Biochemist: Which surface of the target, a DUF4352 domain-containing protein, does this 82-residue minibinder cover?

The target sequence is MLYQNPPLIEVNQEQDHNGYKMIVKKIEIADKETLVYFTAKNDATAAFNFYDFNSKLIVNGQQLEYQDNYEAKYPKIPQGMMPGVTSDAVLTFPKLPIEQGELQLILEGSSENYDITLEPFNYKIKF

The starting binder is MPRRELDYEFYDDDGDLIVATAEVDGDRLRVRVALGDDDDDGDDYVEFTIVGVNGDPDEVFREYMEEREDRFLDYFRRKRRR

In silico complex, binder last:
Amino acid sequence: MLYQNPPLIEVNQEQDHNGYKMIVKKIEIADKETLVYFTAKNDATAAFNFYDFNSKLIVNGQQLEYQDNYEAKYPKIPQGMMPGVTSDAVLTFPKLPIEQGELQLILEGSSENYDITLEPFNYKIKF
Amino acid sequence: MPRRELDYEFYDDDGDLIVATAEVDGDRLRVRVALGDDDDDGDDYVEFTIVGVNGDPDEVFREYMEEREDRFLDYFRRKRRR
């Protein structure tokens, strides 16, 4: 019998709002948590603020609450991420209750150009 | 059984109080960060959990919030301007 690796969901979806790009790369269902790997790229002209604590992961109409793993020290998007910068980061959520289905992931941020209001970055992911 | 609760307070640029509270649950801290309010469920709050908490939870919570004050200030400032 082959032991399967922990589930890994390839995503590779990009949303672009006003030159602020958020690329969800993959999702890992680990033993105790769900890890969302993503990249933020600032191709705009003003700094970007990402609100990791306001990220939402929705499974079968139920929202999983954002977690921050203090011990693991996963990489984070810096406050005030300057134009031209690309940053890789990981979000943590509770472990997914199912091994296949559909997810909705919602990421939120703002531009330091106050004339710009960013819509949420929204992803639908099948696994 | 009563659970230990931690508090962290700071002020925004307008002098309004921001209160972060955390309920200690083993190696987890259930955090709420809210603008103002003692009893009302204001529109401006966020909730999340800090996991992997080793050591003194009061020290972890204080350090966590000290490093992130500006992020919460920016978030609530943006929400209030809308």

Structural biologist: It covers a strand edge and a neighbouring aromatic patch. Binder Thr49 and Val51 pair with the backbone of target Tyr66, Asp68 and Tyr70, while the binder's helix lies across target Tyr51 and Phe53. Every structure and binding effect here is computed, not measured.

Biochemist: Does changing binder glycine 52 to glutamine and arginine 78 to lysine favour or disfavour binding?

Structural biologist: It is predicted to do neither. Gln52 rests against target Asn69, giving up glycine's backbone hydrogen bond to target Glu71. Lys78 hydrogen-bonds to target Ser110, whereas arginine also reached Ser111 and Tyr114. The starting design remains the incumbent, the best so far, on which the next trial builds.

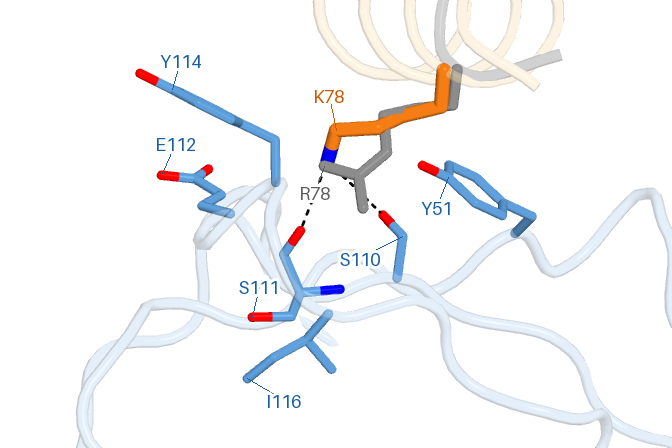
Arginine 78 to lysine near target Ser110 and Tyr114, with the old side chain gray, the new orange and target residues blue. Here and below, any dashes link polar atoms that lie close in one sampled model; some don't hold up in repeat predictions, and the text doesn't count them.

Biochemist: True or false: aspartate 70 to tyrosine with phenylalanine 72 to glycine would favour binding.

Structural biologist: False; predicted binding is far worse, with no reliable placement of the binder. Asp70 only grazed target Gln79, but Phe72 lay against target Phe53. Glycine removes that ring and may loosen the helix, though neither change is tested alone.

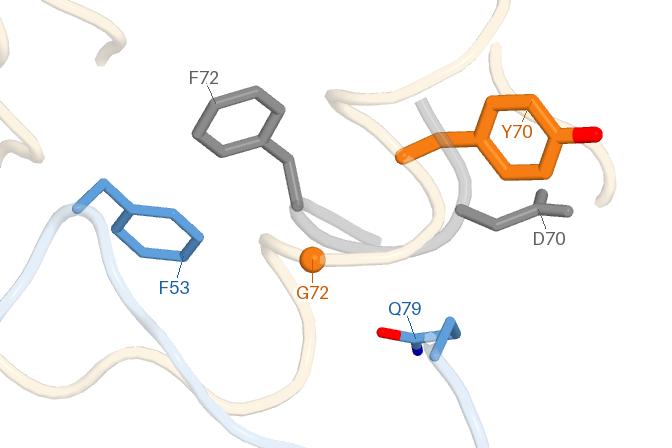
Aspartate 70 to tyrosine and phenylalanine 72 to glycine, overlaid on the earlier pose beside target Phe53 and Gln79.

Biochemist: Is binding enhanced by arginine 71 to glutamine with aspartate 74 to histidine?

Structural biologist: No, it is essentially unaltered in the prediction. Gln71 keeps contact with target Phe50 and Phe53, exchanging Ile77 and Gln79 for a hydrogen bond to target Asp52. His74 still touches target Asn49 but lacks aspartate's hydrogen bonds to it and Tyr51.

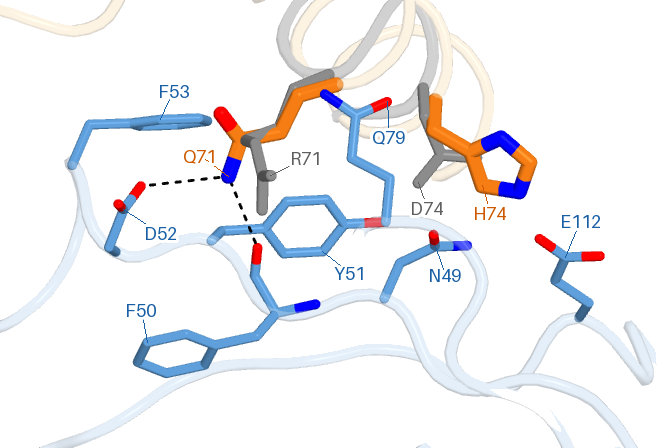
Arginine 71 to glutamine and aspartate 74 to histidine, with target Asn49, Asp52 and Phe53.

Biochemist: Will arginine 68 to glutamate with aspartate 74 to asparagine let the binder engage more strongly?

Structural biologist: No, about as strongly, as modelled. Position 68 loses its salt bridge to target Asp68, but binder Arg71 now pairs with target Asp52 and Asp68, perhaps compensating. Asn74 stays against target Asn49 and gains a hydrogen bond to target Gln79.

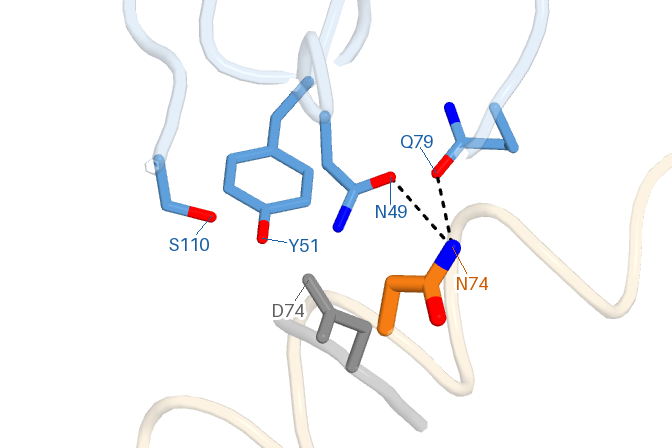
Aspartate 74 to asparagine among target Asn49, Tyr51 and Gln79.

Biochemist: How would you classify the effect of glycine 52 to asparagine with arginine 78 to tryptophan?

Structural biologist: Predicted binding is increased, and both changes enter the incumbent. Asn52 trades the backbone bond with target Glu71 for packing and a hydrogen bond with target Asn69. Trp78 leaves target Ser111 and Tyr114 to lie across Tyr51, Glu108 and Ser110. Its broad ring plausibly suits that surface, but either change could be responsible.

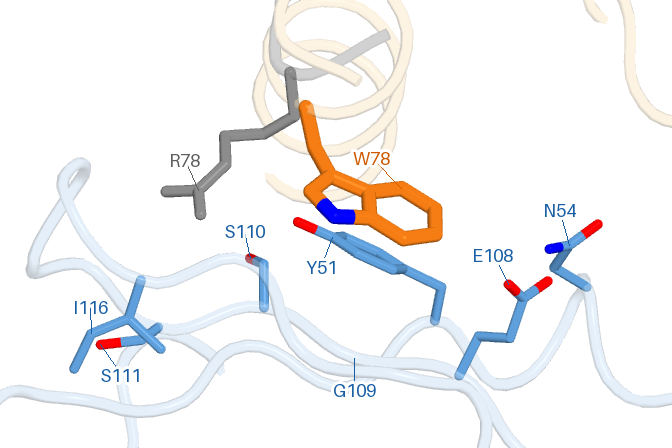
Arginine 78 to tryptophan beside target Tyr51, Glu108 and Ser110.

Biochemist: Does isoleucine 50 to valine with arginine 68 to glutamate favour or disfavour binding?

Structural biologist: It disfavours predicted binding, so both are dropped. Val50 still meets target Tyr70, and Glu68 gains a salt bridge to target Lys76, but binder Asp74 loses its hydrogen bonds to target Asn49 and Tyr51. Since Glu68 was tolerated in an earlier pairing, valine's smaller surface may be the cost.

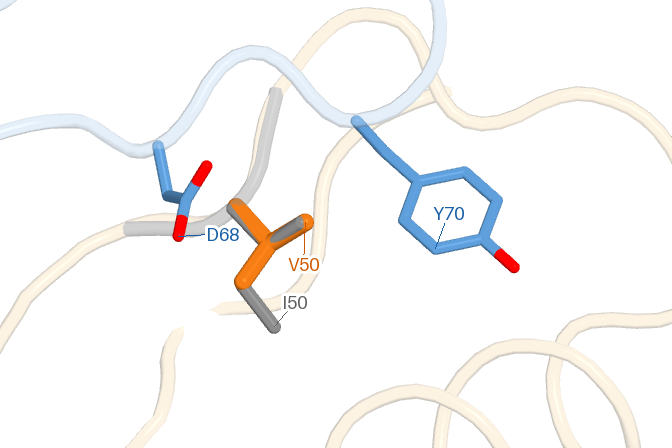
Isoleucine 50 to valine near target Asp68 and Tyr70.

Biochemist: True or false: valine 46 to tryptophan with asparagine 52 to arginine would favour binding.

Structural biologist: False; computed binding is much poorer. Val46 touched target Phe53 and Asn52 held target Asn69, yet neither replacement keeps a lasting contact. The binder shifts, and its Thr49 loses backbone pairing with target Tyr66. The added bulk may not fit along this edge.

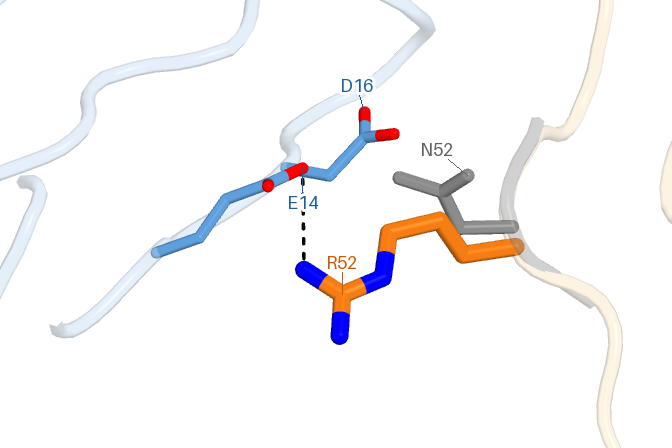
Asparagine 52 to arginine, with the old binder overlaid on the new pose near target Glu14 and Asp16.

Biochemist: Is binding enhanced by arginine 71 to glutamate with tyrosine 75 to phenylalanine?

Structural biologist: Yes, it is enhanced in the prediction, and both are carried forward. Glu71 keeps only target Gln79, releasing Phe53 and Ile77. Phe75 preserves the packing against target Tyr51, Phe53 and Asn54 without tyrosine's hydrogen bond. Binder Arg68 gains salt bridges to target Asp52 and Asp68, possibly because a competing positive neighbour is gone.

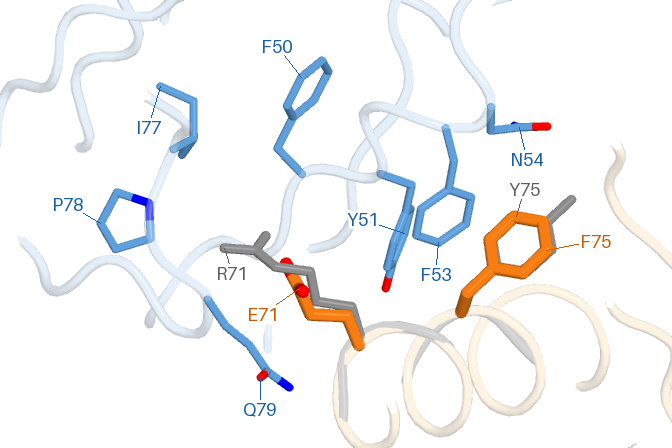
Arginine 71 to glutamate and tyrosine 75 to phenylalanine, with target Tyr51, Phe53, Asn54 and Gln79.

Biochemist: Will binder asparagine 54 to threonine with glutamate 63 to arginine make it engage more strongly?

Structural biologist: No, the expected strength is about the same. Thr54 turns a glancing contact with target Glu71 into a hydrogen bond, while position 63 only skims target Tyr70 with either charge.

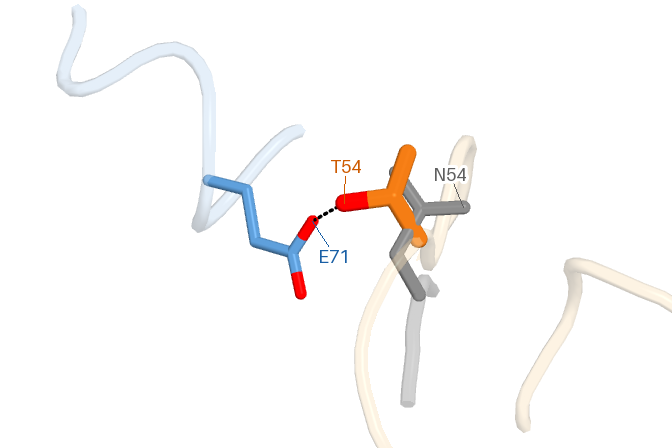
Asparagine 54 to threonine beside target Glu71.

Biochemist: Classify the effect of isoleucine 50 to glutamine with arginine 68 to tyrosine.

Structural biologist: Predicted binding is greatly decreased, and no trustworthy arrangement emerges. Ile50 gave target Tyr70 a hydrophobic partner, and Arg68 bridged target Asp52 and Asp68. Making the first polar, neutralising the second, or both could explain the loss.

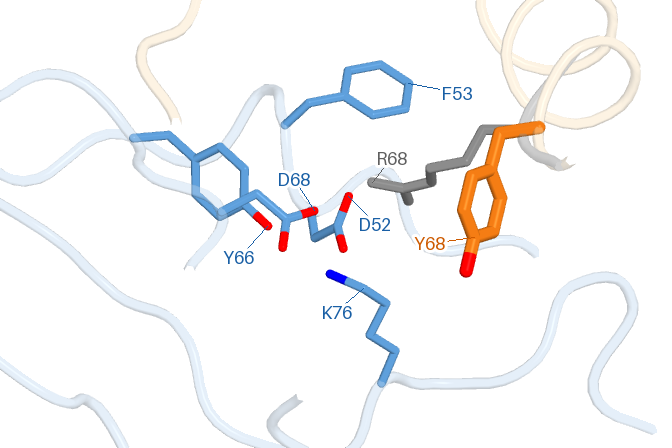
Arginine 68 to tyrosine, overlaid on the earlier pose near target Asp52, Phe53 and Asp68.

Biochemist: Does asparagine 54 to threonine with aspartate 74 to serine favour or disfavour binding?

Structural biologist: Neither, by prediction. Position 54 stays at the fringe, near target Tyr70. Ser74 maintains hydrogen bonds to target Asn49 and Tyr51, suggesting that aspartate's charge is dispensable.

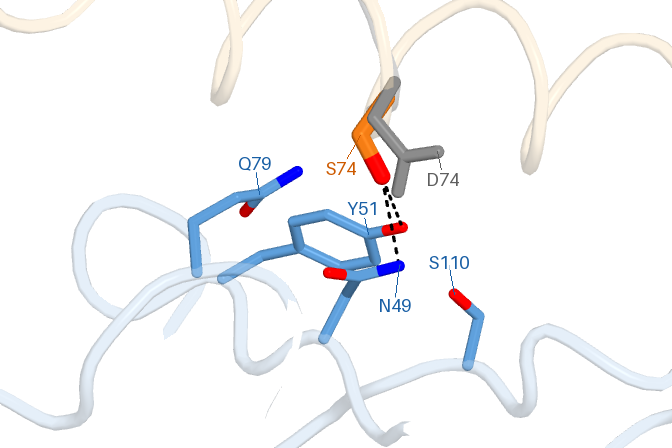
Aspartate 74 to serine beside target Asn49 and Tyr51.

Biochemist: True or false: alanine 34 to serine with asparagine 54 to threonine would favour binding.

Structural biologist: False; modelled binding is unaffected. Neither residue at 34 settles against the target, and Thr54, like asparagine, merely brushes target Tyr70 and Glu71.

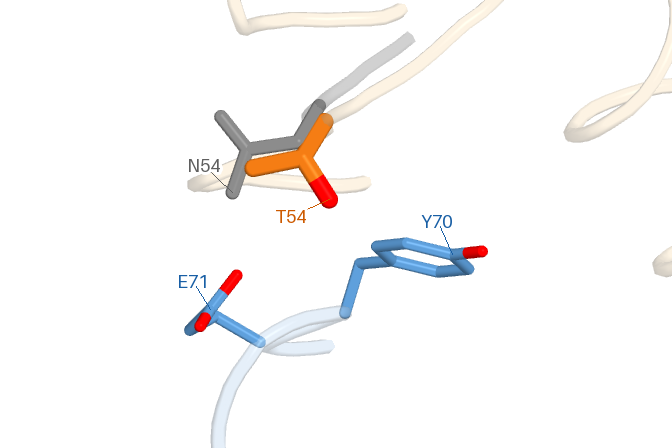
Asparagine 54 to threonine near target Tyr70 and Glu71.

Biochemist: Is binding enhanced by binder glutamate 47 to arginine with glutamate 71 to serine?

Structural biologist: No, it is predicted to be essentially unaltered. Arg47 converts a marginal contact with target Glu65 into a salt bridge, and Ser71 hydrogen-bonds to target Gln79, where glutamate simply rested. Such polar pairs may only just repay the cost of shedding water.

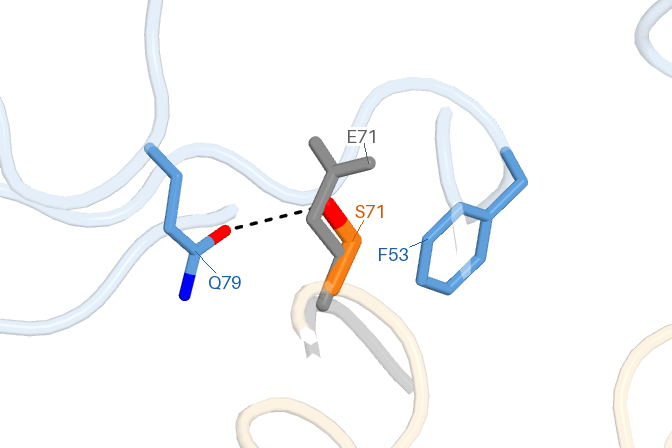
Glutamate 71 to serine with target Phe53 and Gln79.

Biochemist: Will valine 31 to isoleucine with asparagine 54 to threonine let the binder engage more strongly?

Structural biologist: No, about as strongly, as computed. Position 31 has no persistent target partner either way. Thr54 gains a hydrogen bond to target Glu71, and binder Arg30 a salt bridge to target Glu65; the contacts do not explain why no benefit follows.

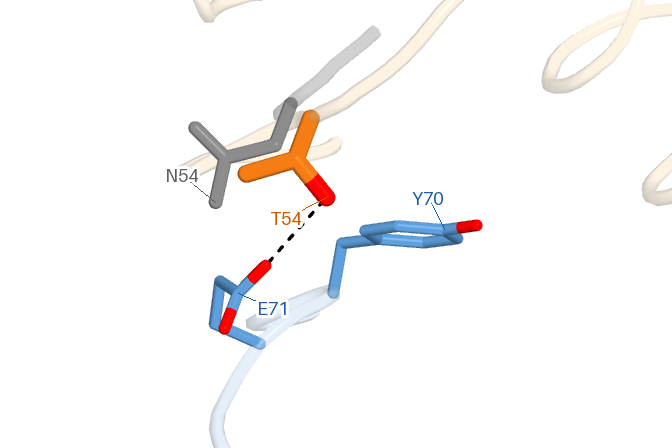
Asparagine 54 to threonine alongside target Tyr70 and Glu71.

Biochemist: Classify the effect of asparagine 52 to aspartate with phenylalanine 75 to valine.

Structural biologist: Predicted binding is decreased. Binder Asp52 leaves target Asn69 and sits against target Glu71, a like charge. Val75 touches target Tyr51 and Phe53 but no longer reaches target Asn54. Repulsion, reduced coverage or valine's poor fit in helices may contribute.

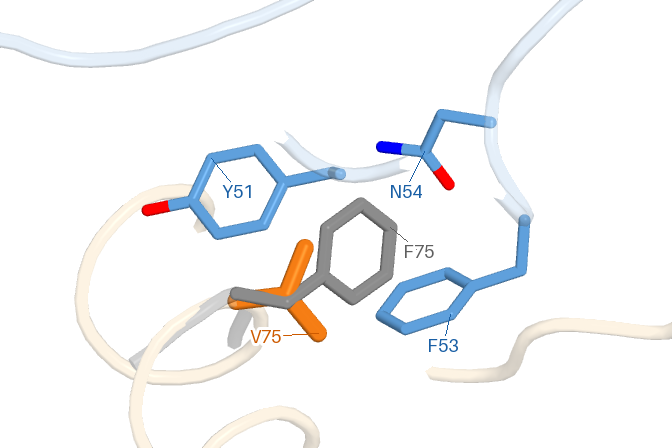
Phenylalanine 75 to valine beside target Tyr51, Phe53 and Asn54.

Biochemist: Does aspartate 70 to threonine with arginine 77 to serine favour or disfavour binding?

Structural biologist: It is expected to do neither. Thr70 keeps the backbone hydrogen bond to target Gln79 and adds one through its side chain, while Ser77 gives up only a faint contact with target Tyr114.

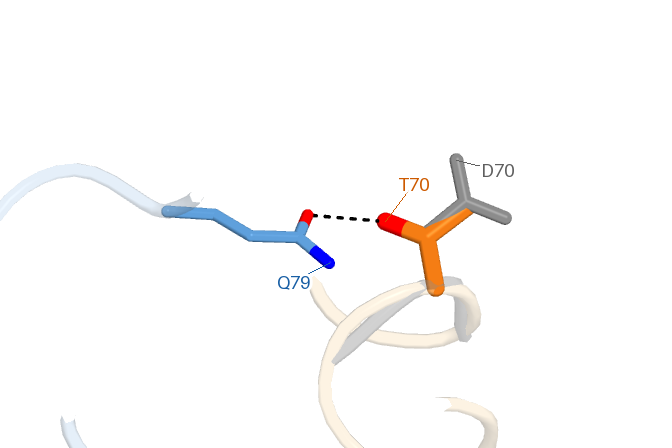
Aspartate 70 to threonine beside target Gln79.

Biochemist: Which design is best overall?

Structural biologist: The incumbent carrying glycine 52 to asparagine, arginine 71 to glutamate, tyrosine 75 to phenylalanine and arginine 78 to tryptophan. It is predicted to bind better than the start, with a confidently modelled interface.

Its sequence is MPRRELDYEFYDDDGDLIVATAEVDGDRLRVRVALGDDDDDGDDYVEFTIVNVNGDPDEVFREYMEEREDEFLDFFRWKRRR

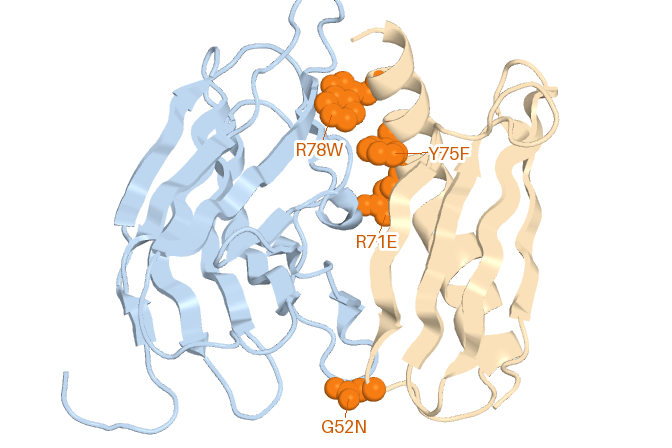
The whole final complex, with the target pale blue, the binder pale orange and side chains that differ from the start as orange spheres.

Biochemist: What does this target want from a binder?

Structural biologist: The predictions favour backbone pairing through binder Thr49 and Val51, flanked by hydrophobic Ile50 on target Tyr70 and neutral, polar Asn52 on target Asn69. They favour nonpolar cover for target Phe53 and Tyr51, supplied by binder Val46, Phe48, Phe72, Phe75 and Trp78. Binder Arg68 suits target Asp52 and Asp68, with glutamate or serine at binder position 71. Binder position 74 accepts several polar side chains, and extra polar contacts from 47, 54 and 70 bring little.

Because the changes come in pairs, individual blame is uncertain, but the predictions argue against glycine at binder position 72, valine at 75, smaller or polar residues at 50, tyrosine at 68, tryptophan at 46, and arginine or aspartate at 52.